User: An arginine on a strand of the target, the transcriptional regulator HTH-type FeoC domain-containing protein, reaches toward both chains of this antibody Fv. What surrounds it?

Target: MLVTSIRDYVQLKGRAELQDIARHFRIPNSATAQMLDFWIKKGSIEQITIGDNQSACTPNQCKTCSGCNITQQIVYVWLNK

Starting design: VH: EVQLVESGGGLVQPGGSLRLSCAASEFTLSNTEMSWVRQAPGKGLEWVSVIDSSRYTHYADSVKGRFTISRDSSKNTLYLQMNSLRAEDTAVYYCARDGTSFDFKYWGQGTLVTVSS VL: DIQMTQPPSPLFASVGDRVTITCRASQSIEDSLAWYQQKPGKAPKLLIYKASNLESGVPSRFSGSGSETEFTLTISSLQPDDFATYYCQQNYGKYFTFGQGTKVEIK

Computed backbone of the complex, before any changes:
């Protein structure tokens, strides 16, 4: 089943980016995230976000920022249960 | 401008204990992994342990059960508690911080641990 | 449990040479590979992440290629500053592993 295969992939890697999981299984990011939400609710997987955009440049504090392009990466982490 | 500074290395007898510290300065990134990586004299790099942003920990088999990684976010400091030290644990210990794709972008200068009678 | 293999050290080269260092994984690691440069008495420096992405501040003569099990670091025209030891590292699974390193020495 695809839902369990996605779990097993995250368990194997310990953690994986959403884009990499979606590419590995050749499914859209949104469908991938929905299937992973099942395991998050079960407590087997945790979602984290890399790239804190709330601490990004402000006009007064960033004179040389290249547009304050903070990209967030969604990462899924296997919880050792 | 130094981002990571290790301390706590030294000479210790086999079976002894040591606690390494890695003080981070001038950064406040919250969603990153921190690792210890060691290098025995004249040898290659060996990953030791990681703590992720969820406080999840993993260890190399060679140190599992003997070493404990931890982080004090209020002090912006990473720790490595090393117990039951062996001669093969002799190395320079680096702390390292994840970049953007689980790579080690930021490194400290290293601290030497020597385990010898 | 993923082993990373690099060619035996040293690799002899002259300034201006195109230098190629290979790294082989014992199983597929997709693109989860990084390259580091280390000089004596210094911490390693990240060069390449995710197999082919050049880290900020690294000279453009460095490039990475490959996927799955076979990876290559290329220095298009070796400079005096490039004599160092180069390590590959996988970050695919829960455990990270480094290759044993390839030292690039002056011919």

Reply: That arginine, R15, forms a salt bridge with VH E33 and lies against VH F102 and VL F96. Strands nearby carry E17, I50 and V75, while a helical surface presents Y9, K13, D20, R23 and H24 to VL. All structures and binding effects here come from computation, not experiment. Numbering is sequential along each chain, and residues without VH or VL belong to the target.

User: What does VL K94→Q in CDR-L3 do?

Reply: It is predicted to destabilize the complex greatly. The lysine rests against G14 and makes a backbone-to-backbone hydrogen bond with K13. Glutamine could keep that bond, so the cause is unclear, and the variant has no reliable pose to inspect.

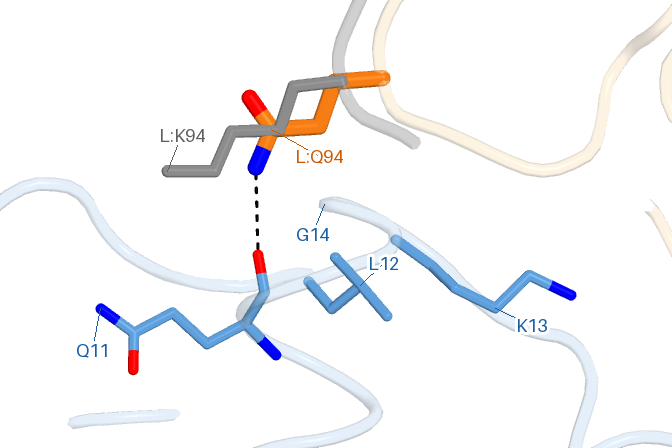
VL K94→Q near K13 and G14, with the old side chain gray, the new one orange and target residues blue. Each close-up shows one of several predicted models, with close polar atoms joined by dashes; the discussion ignores those that don't recur across predictions.

User: And VL E30→L in CDR-L1?

Reply: A large predicted loss, with no dependable binding geometry. The glutamate hydrogen-bonds to Y9 and H24 and pairs with K13. Leucine can do neither, which probably explains the result.

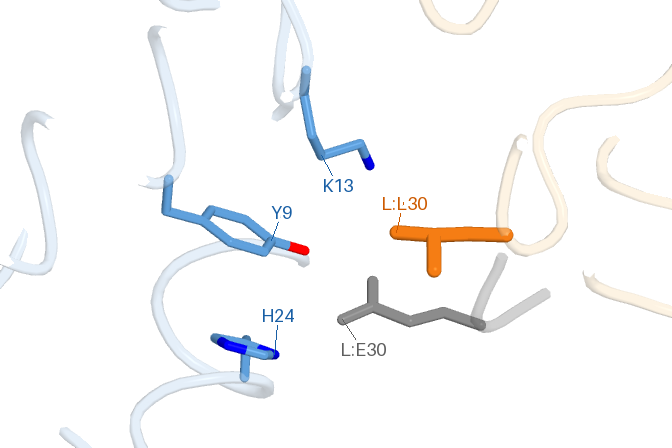
VL E30→L beside Y9, K13 and H24.

User: How about VH N31→K, VL Y92→F and VL K94→R together?

Reply: They are predicted to be neutral, so the starting design remains the incumbent. VH K31 gives up a marginal contact, and VL F92 covers L12 as well as K13. VL R94 hydrogen-bonds to the G14 backbone but brings positive charge near R15. The pose shifts, and gains and losses may cancel.

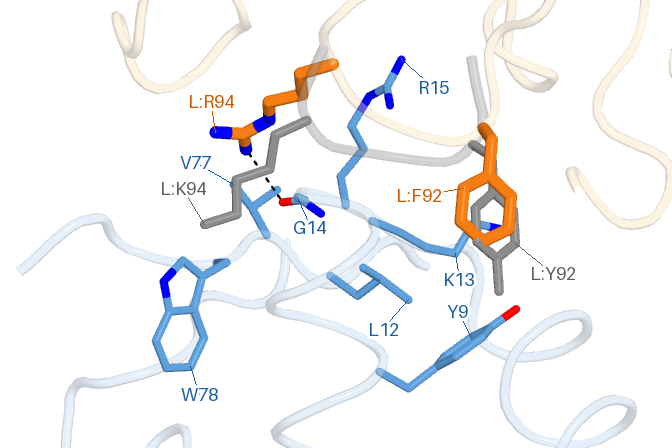
VL K94→R and VL Y92→F near L12, K13, G14 and R15.

User: What happens with VH E33→F in CDR-H1?

Reply: The calculation strongly favors it, making this variant the incumbent. The glutamate's salt bridge goes, but the ring still lies against R15 and also reaches I50, V75 and V77. VH D98 takes over pairing with R15. The likely benefit is covering a hydrophobic patch while the arginine keeps an acidic partner.

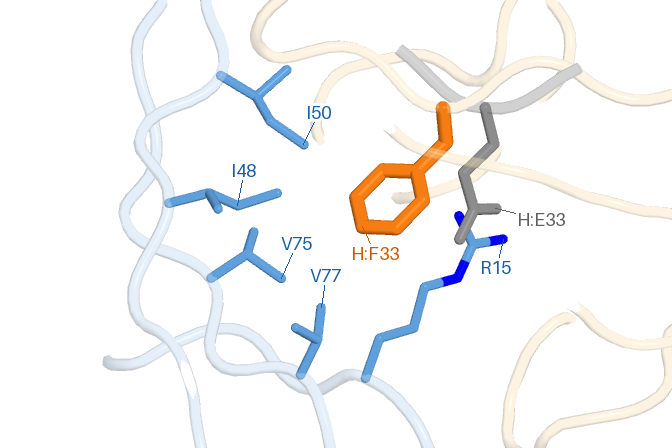
VH E33→F among R15, I50, V75 and V77.

User: What about VL E30→M?

Reply: This mutation is predicted to be deleterious. The hydrogen bonds to Y9 and H24 disappear, the pose moves, and methionine only grazes Y9, D20 and R23. Together with the leucine result, this suggests the position needs a polar acceptor.

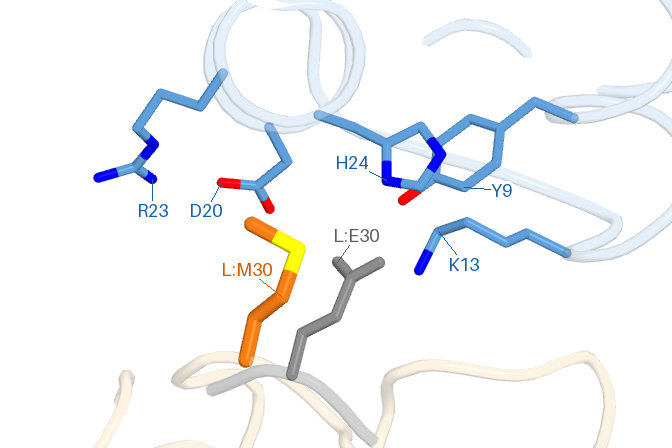
VL E30→M near Y9, D20, R23 and H24.

User: Suppose VH F33→I, VH R55→Y and VL F96→D are combined?

Reply: The set is predicted to be very damaging. VH I33 contacts I48 and I50 but leaves R15 and the valines, and VH Y55 loses the arginine's faint contacts. VL D96 trades aromatic packing on R15 for a salt bridge. Stripping rings from around R15 may be costly, but no single mutation can be blamed.

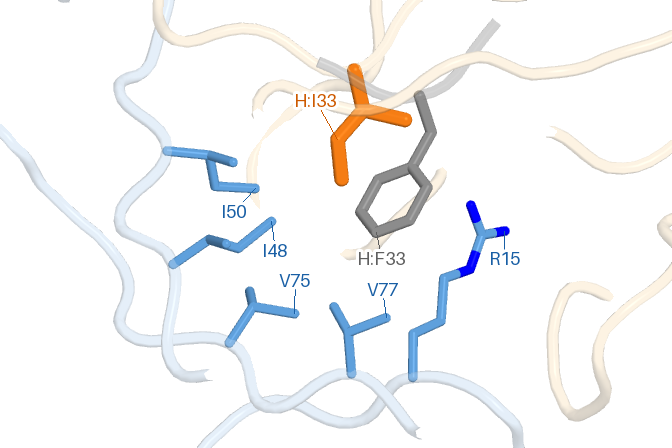
VH F33→I near R15, I48, I50, V75 and V77.

User: And VH Y56→K with VH G99→A and VH Y106→F?

Reply: The calculation strongly disfavors them. VH Y56 sits against G14, R15 and V77, whereas lysine merely brushes W78 and N80. The other two positions have no lasting target contact before or after, though they could affect the shape of CDR-H3. Their effects cannot be separated.

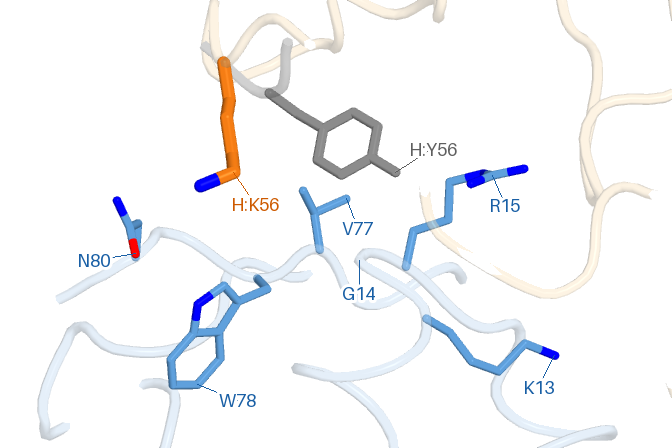
VH Y56→K near G14, R15, V77, W78 and N80.

User: How does VH T100→V in CDR-H3 fare?

Reply: It gives a predicted loss. Valine keeps the threonine's contact with Q73 and adds I50, but VL Y92 comes away from K13. Extra packing in one place may be paid for in another.

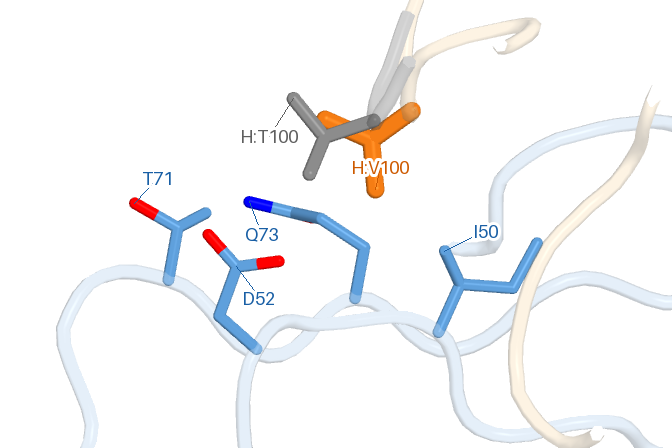
VH T100→V beside I50 and Q73.

User: What about VH F33→I, VH T100→V and VL N91→L together?

Reply: This variant is predicted to be advantageous and becomes the incumbent. VH I33 retains only I50, VH V100 skims the surface, and VL position 91 makes no persistent contact either way. Around them, VH D52 replaces VH D98 as the partner of R15, VH D98 settles against I50, and VH N31 hydrogen-bonds to T49. That rearrangement may explain the gain, which belongs to the set, since the valine alone is disfavored.

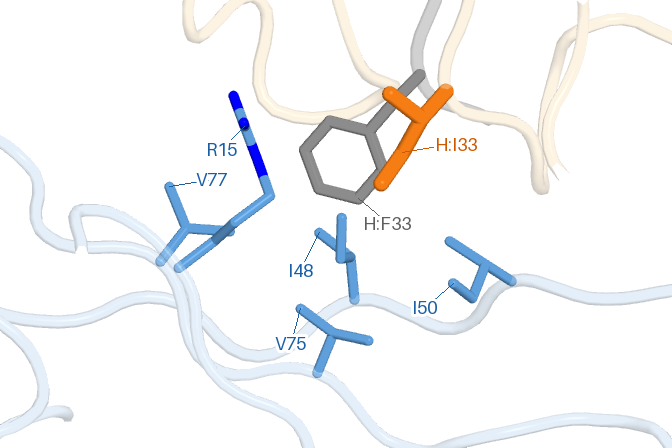
VH F33→I with R15, I48, I50, V75 and V77.

User: What does VL Y92→L in CDR-L3 do?

Reply: It is predicted to be highly deleterious. The tyrosine lies along K13, and with leucine no trustworthy pose emerges. A flat ring probably covers the lysine's aliphatic stretch better than a branched side chain.

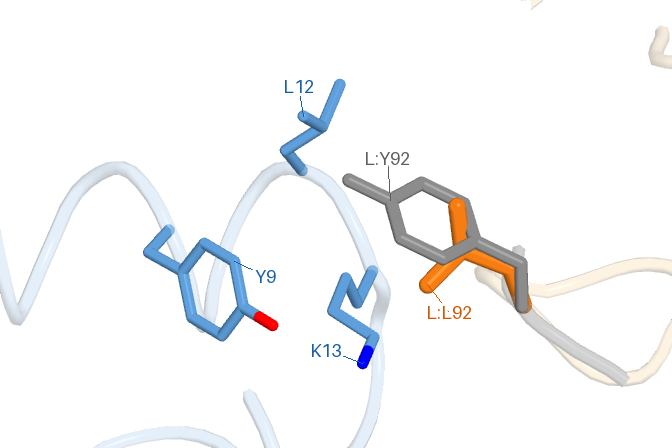
VL Y92→L, overlaid on the earlier design's pose, near Y9, L12 and K13.

User: And VH N31→S in CDR-H1?

Reply: The calculation disfavors it. Asparagine hydrogen-bonds to T49, while serine makes only glancing contact with T49 and Q54. It is probably too short to keep the bond.

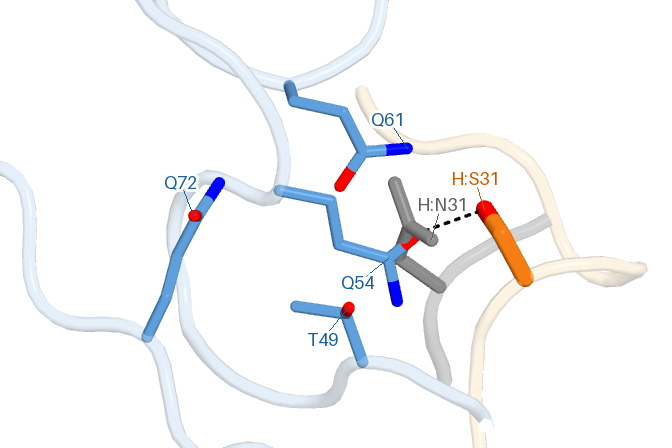
VH N31→S near T49 and Q54.

User: How about VH S101→I in CDR-H3?

Reply: The predicted loss is large. Serine hydrogen-bonds to E17, whereas isoleucine presses a nonpolar group against that acid, likely a poor exchange. The VH N31 bond to T49 and the VH D52 salt bridge with R15 also disappear.

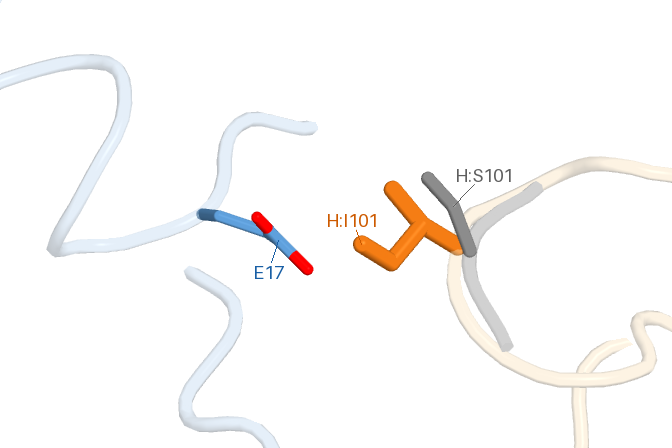
VH S101→I next to E17.

User: What happens with VH I33→V?

Reply: It is predicted to destabilize the complex markedly. Valine touches R15 instead of I50, and neighboring VH contacts with I48, T49 and I50 are lost. One carbon fewer seems to leave it short of the hydrophobic patch.

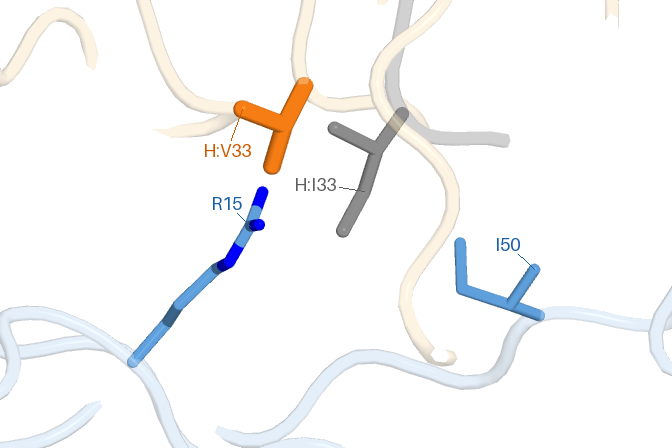
VH I33→V with R15 and I50.

User: And VL Y92→H?

Reply: This is predicted to be damaging, though less so than leucine. Histidine still lies against K13, so the contacts do not explain the loss. Its smaller, more polar ring may cover the lysine less well.

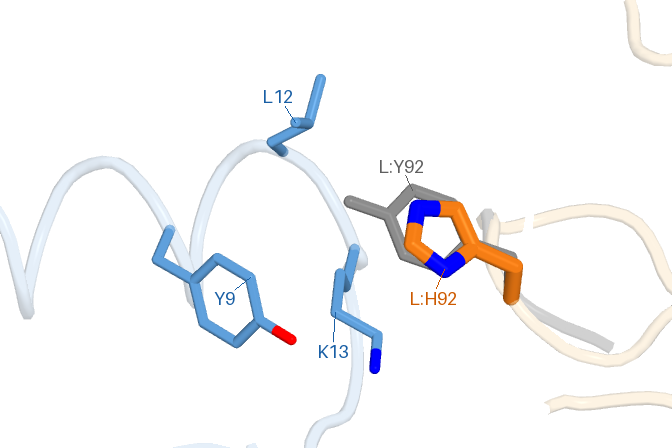
VL Y92→H near Y9, L12 and K13.

User: What about VH Y106→S in CDR-H3?

Reply: It is heavily disfavored by the calculation. In the incumbent, the tyrosine hydrogen-bonds to the target's D52, which serine does not reach. VH also loses its salt bridge with R15 and its bond to T49, so the tyrosine may help position the whole domain.

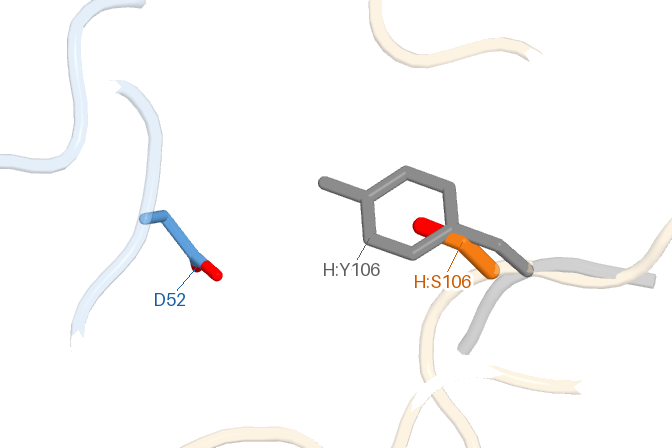
VH Y106→S near the target's D52.

User: Suppose VH D52→E, VH S53→M and VH Y106→F come together?

Reply: They bring a large predicted loss. VH E52 keeps the salt bridge with R15, VH M53 packs against I48, and VH R55 pairs with E46. However, VH F106 lacks the hydroxyl that bonds to the target's D52, and hydrogen bonds to T49 and the G51 backbone vanish. Those losses may dominate, but no mutation is isolated.

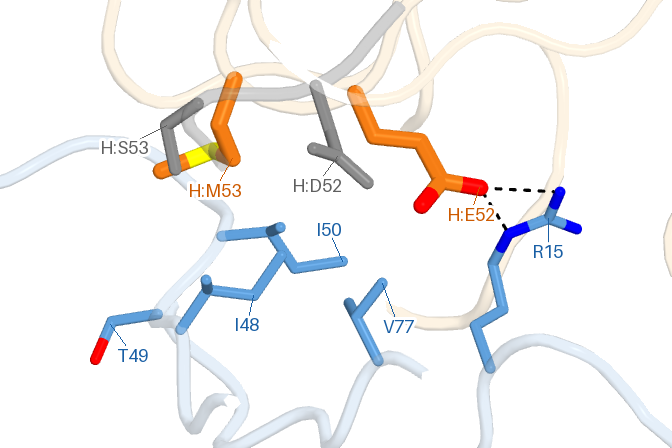
VH D52→E and VH S53→M near R15, I48 and T49.

User: What does VH Y56→S in CDR-H2 do?

Reply: It is predicted to be beneficial and is carried forward. In the incumbent the tyrosine only brushes R15 and W78, and serine is similarly peripheral. VH I33 now reaches I48, and VH D52 nestles against R15 and V77, although the VH N31 bond to T49 is lost. Removing an underused ring may let its neighbors fit more closely.

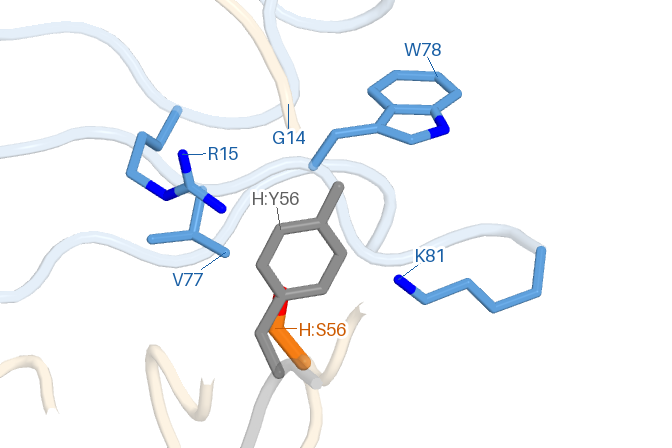
VH Y56→S near R15, V77 and W78.

User: Which design comes out best overall?

Reply: The one carrying VH E33→I, VH Y56→S, VH T100→V and VL N91→L. It shows a large predicted gain over the start, with a confidently modelled interface.

Final design: VH: EVQLVESGGGLVQPGGSLRLSCAASEFTLSNTIMSWVRQAPGKGLEWVSVIDSSRSTHYADSVKGRFTISRDSSKNTLYLQMNSLRAEDTAVYYCARDGVSFDFKYWGQGTLVTVSS VL: DIQMTQPPSPLFASVGDRVTITCRASQSIEDSLAWYQQKPGKAPKLLIYKASNLESGVPSRFSGSGSETEFTLTISSLQPDDFATYYCQQLYGKYFTFGQGTKVEIK

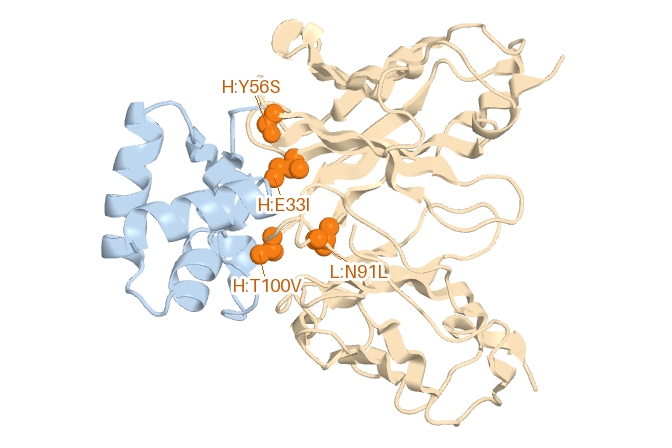
The final complex, with the target pale blue, the binder pale orange and side chains that differ from the start as orange spheres.

User: So what does this target want from a binder?

Reply: The predictions favor surrounding R15 with an acid, here VH D52, and the aromatic rings of VH F102 and VL F96. The neighboring patch around I48 and I50 suits a hydrophobic residue with enough reach at VH position 33, isoleucine or phenylalanine depending on its neighbors. With isoleucine there, serine is favored over tyrosine at VH position 56.

On the helical side, the calculation prefers glutamate at VL position 30 for Y9, H24 and K13, a large aromatic at VL position 92 along K13, and lysine over glutamine at VL position 94. Hydroxyls at VH S101 and VH Y106 serve the target's E17 and D52. VL K50 pairs with E17 and D20, and VL D31 with R23, though neither binder residue is varied.

The predictions argue against nonpolar replacements at VL E30 or VH S101, and against shrinking VH I33, VH Y106 or VL Y92. An added contact is not enough for a predicted gain when it comes at the expense of hydrogen bonds or packing elsewhere.